# Designing a minibinder for the chemotaxis protein CheW

How can a small helical protein cover a largely nonpolar surface while accommodating the polar backbone groups around it? This site on chemotaxis protein CheW, from Pseudomonadota, poses that problem across strands, loops and helices. Every structure and outcome here is a computed prediction, and none is an experimental measurement.

Target sequence: MPSSHPEPFALLQSIERRCLEHAVGLPMLVEVEDVWSGVGFRLGRHRLVAPLAEVVEILEIPPVTKVPMTKSWVKGIANVRGNLLPILDLNGFLYGAPTSIAPQCRVLATNYKGVFTGVLVEEVLGLRHFREEERTSVLPSIDEAMRPFMKRAFWRDGEYWGVFSLHRLVETPTFMQVAI

Starting binder: MRKFSDFMIAIFLVFAAALLKELGSGDEEYREKEEKFARVLESGDEDSIEEFQEELEEFLIELMKRYERRR

Co-folded model of the target and the binder:
Amino acid sequence: MPSSHPEPFALLQSIERRCLEHAVGLPMLVEVEDVWSGVGFRLGRHRLVAPLAEVVEILEIPPVTKVPMTKSWVKGIANVRGNLLPILDLNGFLYGAPTSIAPQCRVLATNYKGVFTGVLVEEVLGLRHFREEERTSVLPSIDEAMRPFMKRAFWRDGEYWGVFSLHRLVETPTFMQVAI
Amino acid sequence: MRKFSDFMIAIFLVFAAALLKELGSGDEEYREKEEKFARVLESGDEDSIEEFQEELEEFLIELMKRYERRR
Repeated sequence: MPSSHPEPFALLQSIERRCLEHAVGLPMLVEVEDVWSGVGFRLGRHRLVAPLAEVVEILEIPPVTKVPMTKSWVKGIANVRGNLLPILDLNGFLYGAPTSIAPQCRVLATNYKGVFTGVLVEEVLGLRHFREEERTSVLPSIDEAMRPFMKRAFWRDGEYWGVFSLHRLVETPTFMQVAI
Repeated sequence: MRKFSDFMIAIFLVFAAALLKELGSGDEEYREKEEKFARVLESGDEDSIEEFQEELEEFLIELMKRYERRR
């Protein structure tokens, strides 16, 4: 008896109704797409995307108080609308090379279990949406320094977009050990 | 992971200590904050920990202002 159809209400029963009218174009298109979304950003030559749920806010570089006696990737502290936000340089942490400050630089703010952190990146490339078929587990261009933070990648238009988790970054003890 | 709030407090204490050293201030002010944090942490009360974090943030904001003015 497992061959139950779903149907005493095979809701689809109103299939016949096809009098589908106004809802025809909207709900189906939105509901059926398996779309993953994130914030695209650049780190050197790498195109990366942070899961959308991990980005609280995208900021231009705020005024930063440089704190002495801290690791070189610790840019300092910013007061963002009354909230203190440590600003940490991702390229500096991963590769020992400070991000070259330029007008396109941005801070990706993230909050993981009460740890509110600003991650400085070279450029934000906008919101990105990927379909599941664009997903790949192949990460041939990702080096060892970046690998602990990578979840997966997407392939589109001849380019890899690596999914970089800000939450994995923040829970990494060495990233948050700010004192020399 | 139970200490993520404590983690932010630890970072802010590091920043506060560094700024106080640069300002030439005595350690008494920092020591009072550190001792209070130890008591609050021992209590295990999350509301008390959050309240201390807010107090520390206000302290650090004032230190940042003092530090920037000395330039």

Initially, the binder's first helix lays Phe7, Met8, Ile11, Phe12 and Phe15 across a patch that includes target Pro86, Val115 and Val178. Its third helix covers target Thr65, Ile77 and Leu84. Each candidate carries binder mutations made on the best design so far and is compared with that design.

1. Problem: What happens with arginine in place of Phe7 and tryptophan in place of Ile11? Solution: Predicted binding is improved, and both mutations are kept. Arg7 retains contact with target Val115 and Met176 and adds a hydrogen bond to the Val170 backbone. Trp11 still touches target Met176 and Val178, reaches Pro86, Leu88 and Val115, and hydrogen-bonds to the Met176 backbone. Binder Ser5 also gains a backbone hydrogen bond with target Gly114. Both new side chains combine packing with hydrogen bonding, which plausibly helps, though their contributions cannot be separated.

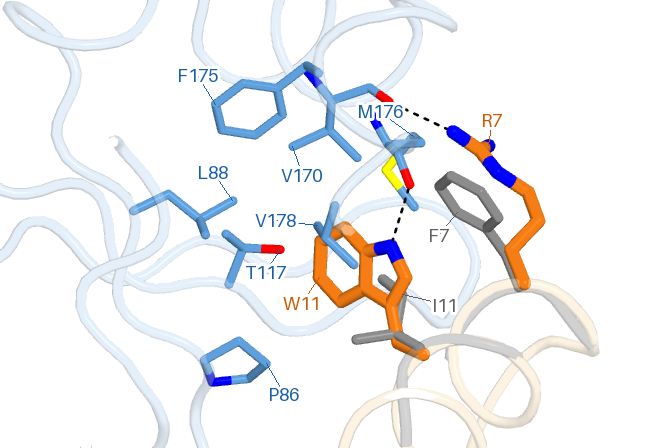
Tryptophan in place of Ile11 and arginine in place of Phe7, with old side chains gray, new ones orange, and target residues, including Pro86, Val170 and Met176, blue. Each close-up shows one of several predicted models, with close polar atoms joined by dashes; the discussion ignores those that don't recur across predictions.

2. Problem: How does arginine in place of Phe12 fare? Solution: This candidate is a much poorer predicted binder. Phe12 rests on target Leu84 and Pro86, whereas arginine finds no lasting partner. A charged group probably suits this hydrocarbon patch badly.

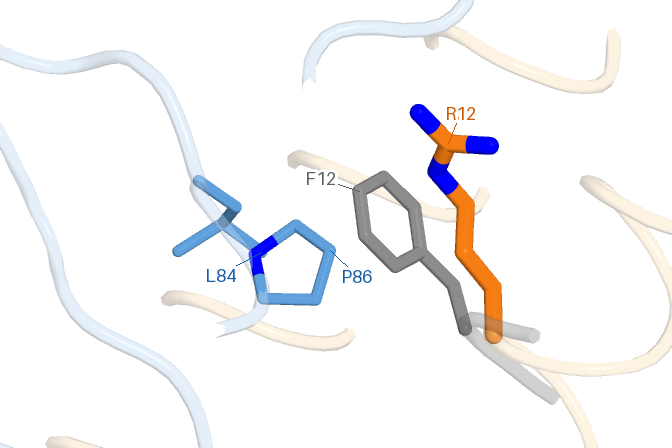
Arginine in place of Phe12, beside target Leu84 and Pro86.

3. Problem: What about tryptophan in place of Phe15 and valine in place of Ile61? Solution: Predicted binding is reduced. Trp15 keeps target Val67, Ile77, Pro86 and Val178 but loses Thr70, while Val61 still meets target Leu84. Either the larger ring or the shorter branch may fit less closely.

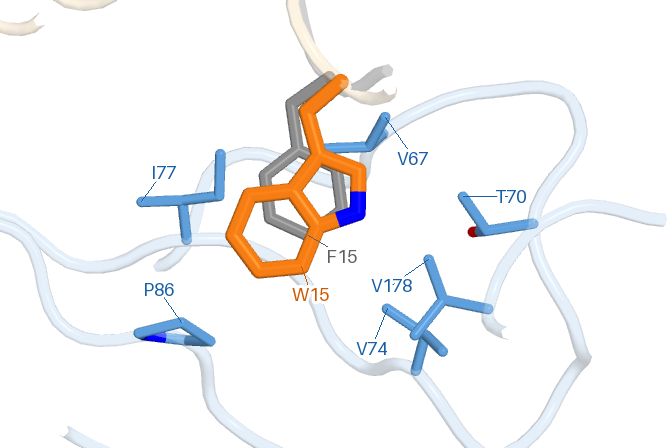
Tryptophan in place of Phe15, among target Val67, Thr70, Ile77 and Pro86.

4. Problem: What follows from asparagine in place of Phe4, phenylalanine in place of Arg7 and isoleucine in place of Glu68? Solution: Predicted binding is greatly reduced. Asn4 gains a hydrogen bond to the target's Lys113 backbone, but Phe7 and Ile68 cannot make their predecessors' hydrogen bonds to target Val170 and Thr65. Binder Ser5 also releases target Gly114. Together, these losses may outweigh the gain.

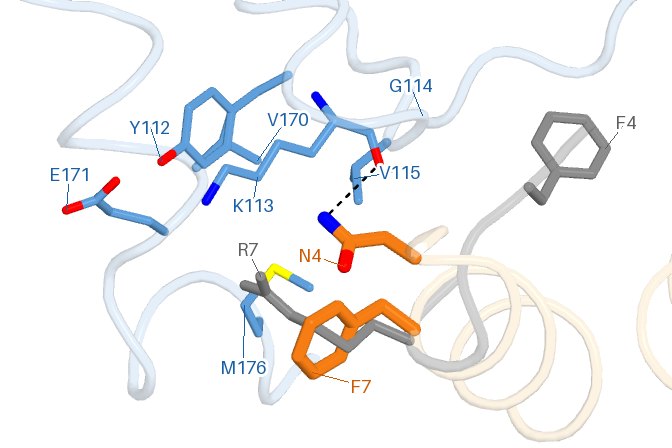
Phenylalanine in place of Arg7 and asparagine in place of Phe4, near target Lys113, Val115 and Val170.

5. Problem: What does histidine in place of Met64 do? Solution: It gives a far poorer predicted binder. Methionine lies against target Thr65, Ile77 and Leu84. A rigid, polar ring may fit there less well, but this candidate cannot be placed reliably, so its contacts are unknown.

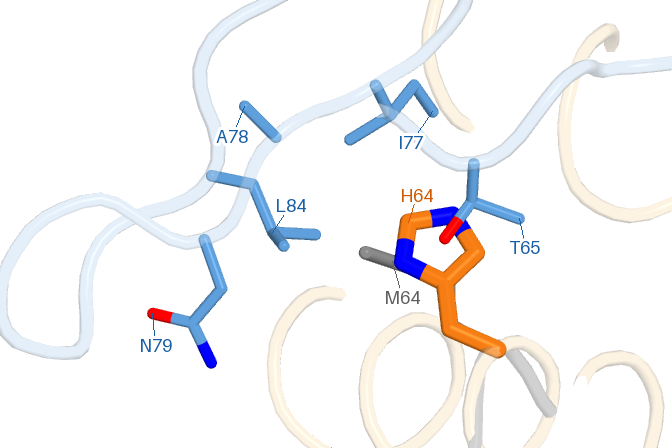
Histidine in place of Met64, with target Thr65, Ile77 and Leu84.

6. Problem: How does methionine in place of Glu22 compare? Solution: Predicted binding is reduced. Both side chains touch target Pro68, so the local contacts offer no explanation. Farther away, binder Phe4 gains contacts while binder Ser5 loses its hydrogen bond with target Gly114.

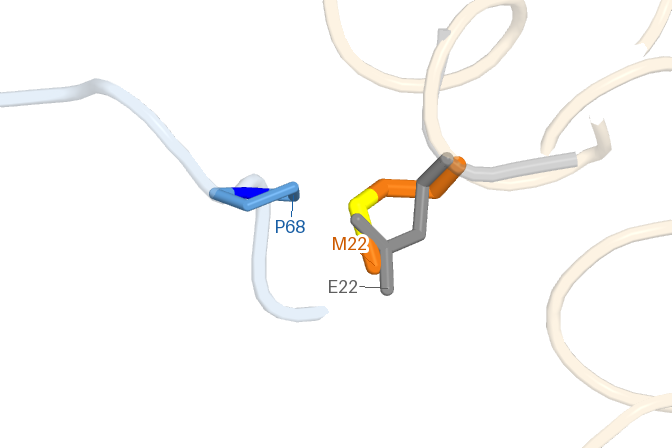
Methionine in place of Glu22, beside target Pro68.

7. Problem: What comes of arginine in place of Glu57, valine in place of Ile61 and glutamate in place of Arg71? Solution: The result is a poorer predicted binder. Arg57 lies against target Leu84, which glutamate only grazes, and hydrogen-bonds to the Gly82 backbone. Val61 keeps target Leu84, and binder position 71 stays unengaged. Binder Ser5 loses its hydrogen bond with target Gly114, but no single cause is isolated.

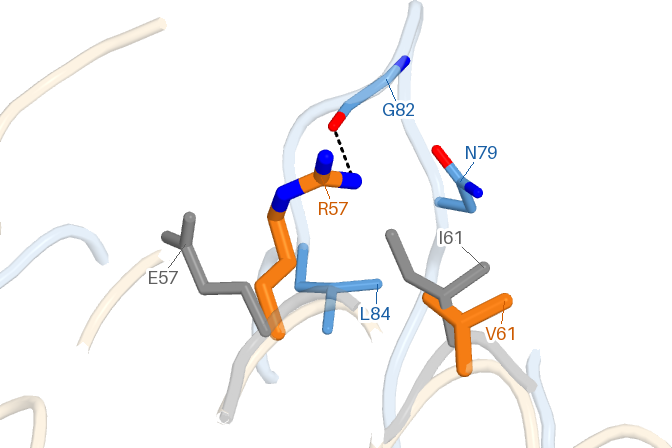
Arginine in place of Glu57 and valine in place of Ile61, near target Gly82 and Leu84.

8. Problem: What happens with histidine in place of Phe52? Solution: This candidate is a better predicted binder and becomes the best design so far. Neither ring on the third helix touches CheW consistently. Binder Leu19 now meets target Val67, which may reflect an indirect adjustment, but the contacts do not establish a reason.

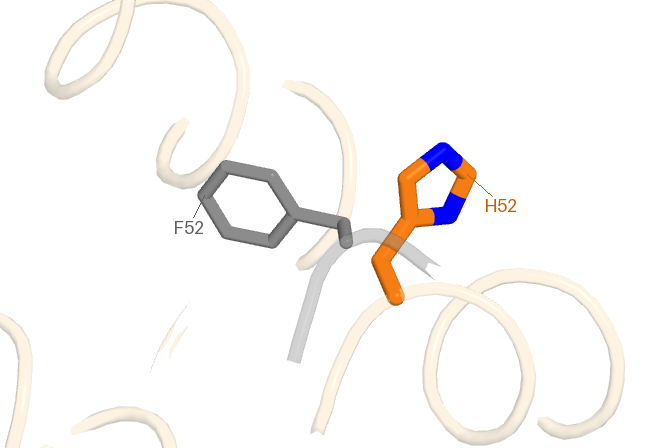
Histidine in place of Phe52, with no target residue close enough to draw.

9. Problem: What about glutamine in place of Phe4, isoleucine in place of Arg7 and valine in place of Phe15? Solution: Predicted binding is sharply reduced. Phe15 spans target Val67, Thr70, Val74, Ile77, Pro86 and Val178, whereas valine reaches only Val67. Ile7 loses target Met176 and the Val170 hydrogen bond, and Gln4 trades target Phe116 for Lys113 and Gly114. Thinner nonpolar coverage probably contributes.

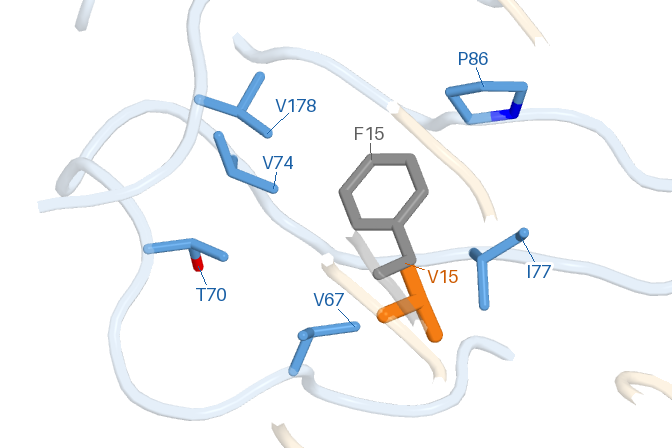
Valine in place of Phe15, among target Val67, Ile77, Pro86 and Val178.

10. Problem: How does lysine in place of Ile61 fare? Solution: Predicted binding is essentially unchanged, and isoleucine stays. Lysine preserves contact with target Leu84 and hydrogen-bonds to the Gly82 backbone. The cost of drawing its charge away from water may offset that bond.

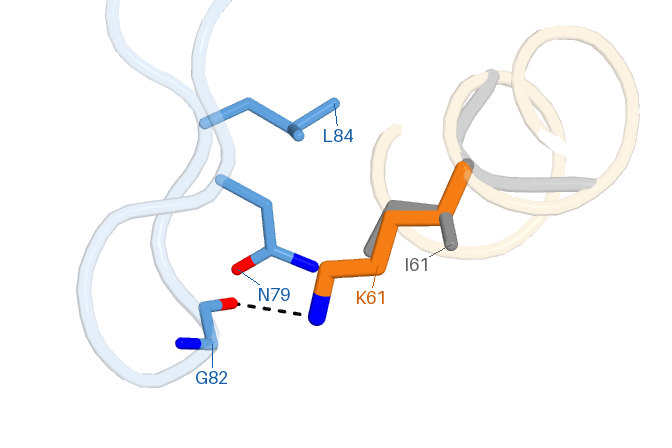
Lysine in place of Ile61, near target Asn79, Gly82 and Leu84.

11. Problem: What follows from lysine in place of both Arg2 and Ser5? Solution: The candidate is a poorer predicted binder. Arg2, in the binder's opening loop, touches target Asn83 and Phe116 and hydrogen-bonds to the Leu84 backbone. Lys2 holds none of these, and Lys5 touches target Gly114 without serine's backbone hydrogen bond. Positive charge alone seems insufficient to anchor this loop.

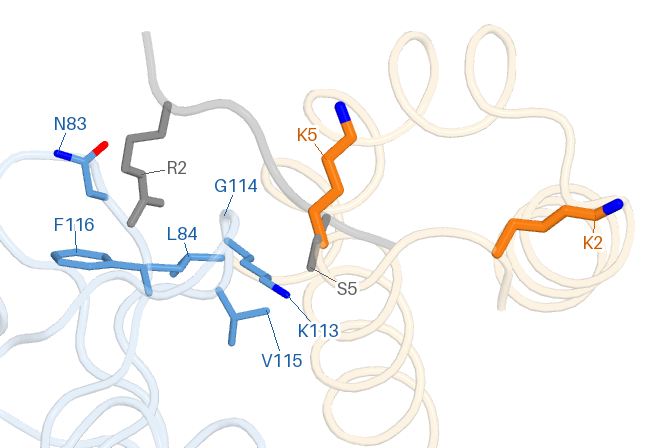
Lysine in place of Arg2 and Ser5, near target Asn83, Leu84, Gly114 and Phe116.

12. Problem: What do leucine in place of Phe4 and valine in place of Ala18 do? Solution: They reduce predicted binding. Leu4 retains target Phe116, and Val18 meets target Val67 and Pro68 more fully than alanine does. However, binder Trp11 loses target Leu88 and Thr117, and binder Phe15 loses target Thr70, suggesting that the first helix sits less snugly.

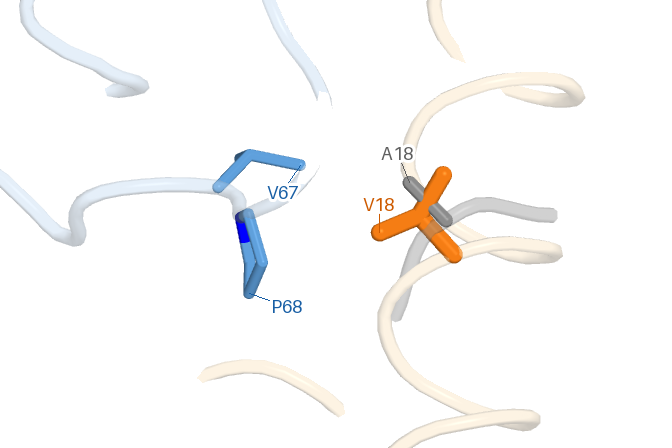
Valine in place of Ala18, beside target Val67 and Pro68.

13. Problem: What comes of tryptophan in place of Arg2, histidine in place of Trp11 and valine in place of Phe12? Solution: Predicted binding is greatly reduced. The candidate's placement is too uncertain to assign contacts. Shrinking the side chains that cover target Pro86 while removing the arginine that bonds to target Leu84 is a plausible cause.

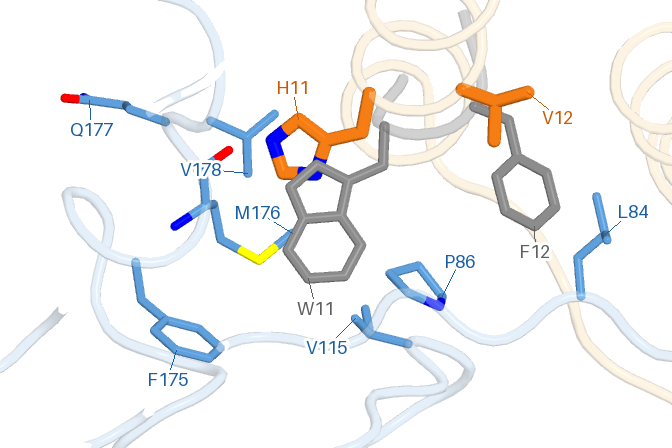
Histidine in place of Trp11 and valine in place of Phe12, overlaid on the earlier design's pose near target Leu84, Pro86 and Met176.

14. Problem: How do glutamine in place of Lys3, methionine in place of Trp11 and tyrosine in place of Met64 compare? Solution: They make a much poorer predicted binder. Gln3 remains peripheral, and Tyr64 keeps methionine's partners while adding a hydrogen bond to the target's Asn79 backbone. Met11 loses target Leu88, Val115, Thr117 and the Met176 hydrogen bond. Losing tryptophan's broad ring probably matters, although tyrosine's bulk may also contribute.

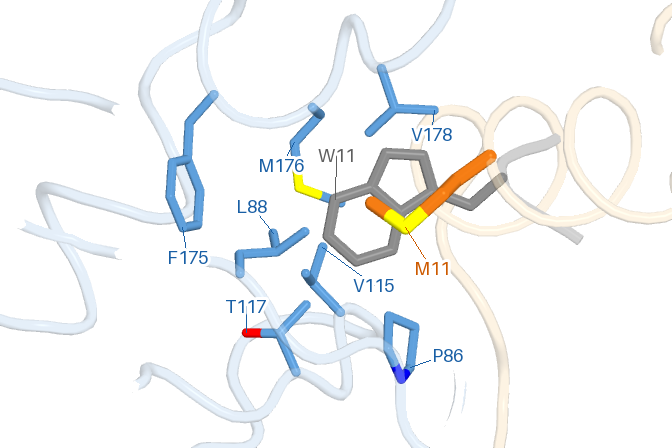
Methionine in place of Trp11, among target Pro86, Leu88, Thr117 and Met176.

15. Problem: What about leucine in place of Ala18, alanine in place of Glu22 and glutamate in place of Arg66? Solution: Predicted binding is improved, and all three mutations carry forward. Where Ala18 only brushes the surface, Leu18 reaches target Val67, Met69 and Ala179. Ala22 keeps target Pro68, and binder position 66 has no steady partner before or after. Binder Ser5 gains hydrogen bonds to the target backbone at Lys113 and Gly114. Leucine's nonpolar reach may help, but it is not tested alone.

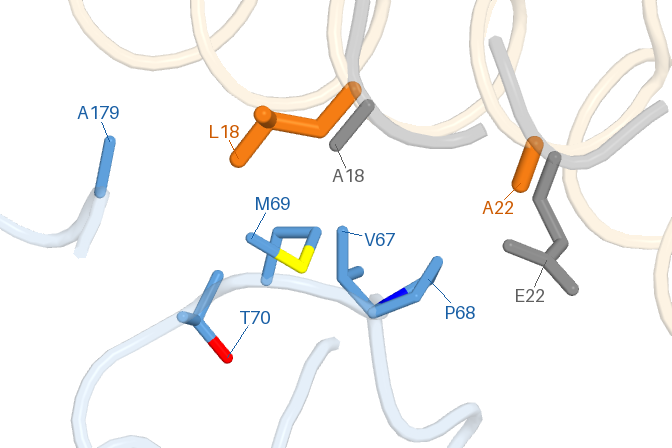
Leucine in place of Ala18 and alanine in place of Glu22, near target Val67, Pro68, Met69 and Ala179.

16. Problem: What happens with proline in place of Lys3, methionine in place of Trp11 and tyrosine in place of Phe12? Solution: This is a poorer predicted binder. Tyr12 preserves contact with target Leu84 and Pro86, but Met11 again covers less than tryptophan and lacks its hydrogen bond. Pro3 loses lysine's faint contacts and binder Arg2 disengages, perhaps because proline constrains the loop.

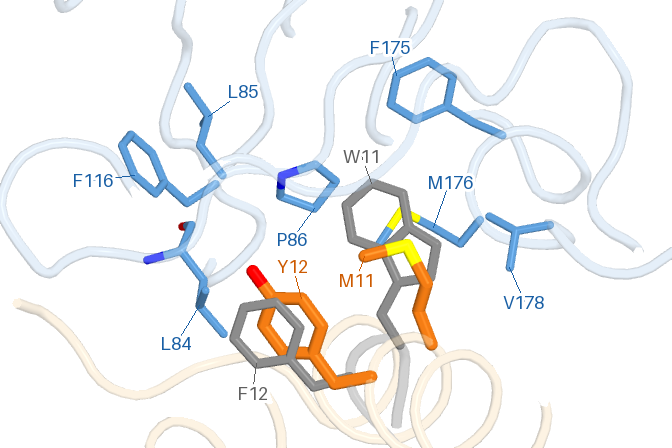
Methionine in place of Trp11 and tyrosine in place of Phe12, near target Leu84, Pro86 and Met176.

17. Problem: What follows from methionine in place of Leu18 and phenylalanine in place of Glu68? Solution: Predicted binding is greatly reduced. No dependable arrangement emerges, so the new contacts are unknown. Phenylalanine cannot reproduce glutamate's hydrogen bond to target Thr65, and methionine may fit against target Val67, Met69 and Ala179 less well than leucine.

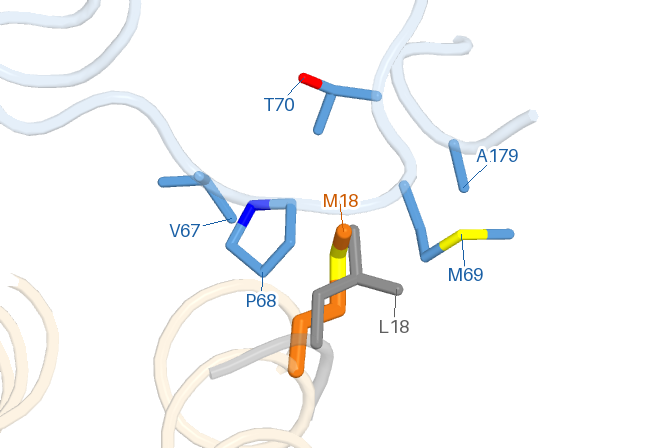
Methionine in place of Leu18, overlaid on the earlier design's pose near target Val67, Met69 and Ala179.

The best design overall is candidate 15, a far better predicted binder than the start, with a confidently modelled interface. It carries Arg7, Trp11, Leu18, Ala22, His52 and Glu66.

Final binder: MRKFSDRMIAWFLVFAALLLKALGSGDEEYREKEEKFARVLESGDEDSIEEHQEELEEFLIELMKEYERRR

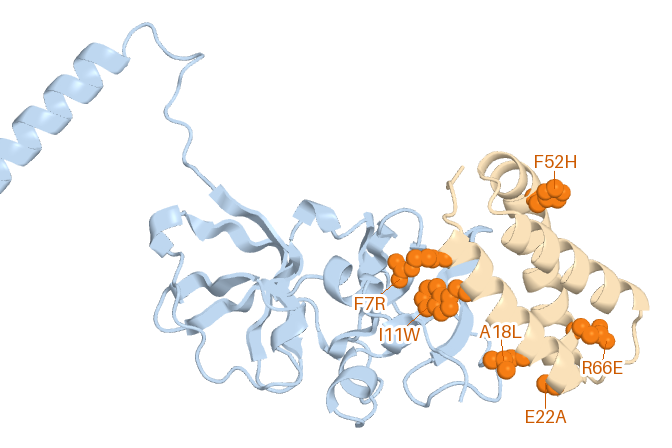
The final complex, with the target pale blue, the binder pale orange and side chains that differ from the start as orange spheres.

For this target, the predictions favor broad nonpolar coverage from the binder's first helix: Trp11, Phe12 and Phe15 around target Pro86, with Leu18 extending toward target Met69. On the binder's third helix, they favor flexible Met64 against target Ile77 and Leu84, while position 61 accepts isoleucine or lysine. Binder His52 is preferred for reasons that remain unclear.

Around that center, the favored designs make hydrogen bonds from binder Arg2, Ser5 and Arg7 to the target backbone, and from binder Glu68 to target Thr65. The predictions argue directly against arginine at binder position 12, methionine at 22 and histidine at 64. Combined mutations also suggest avoiding smaller side chains at 11 and 15, or removing the surrounding hydrogen bonds. An added contact does not assure better predicted binding, especially when established ones are lost.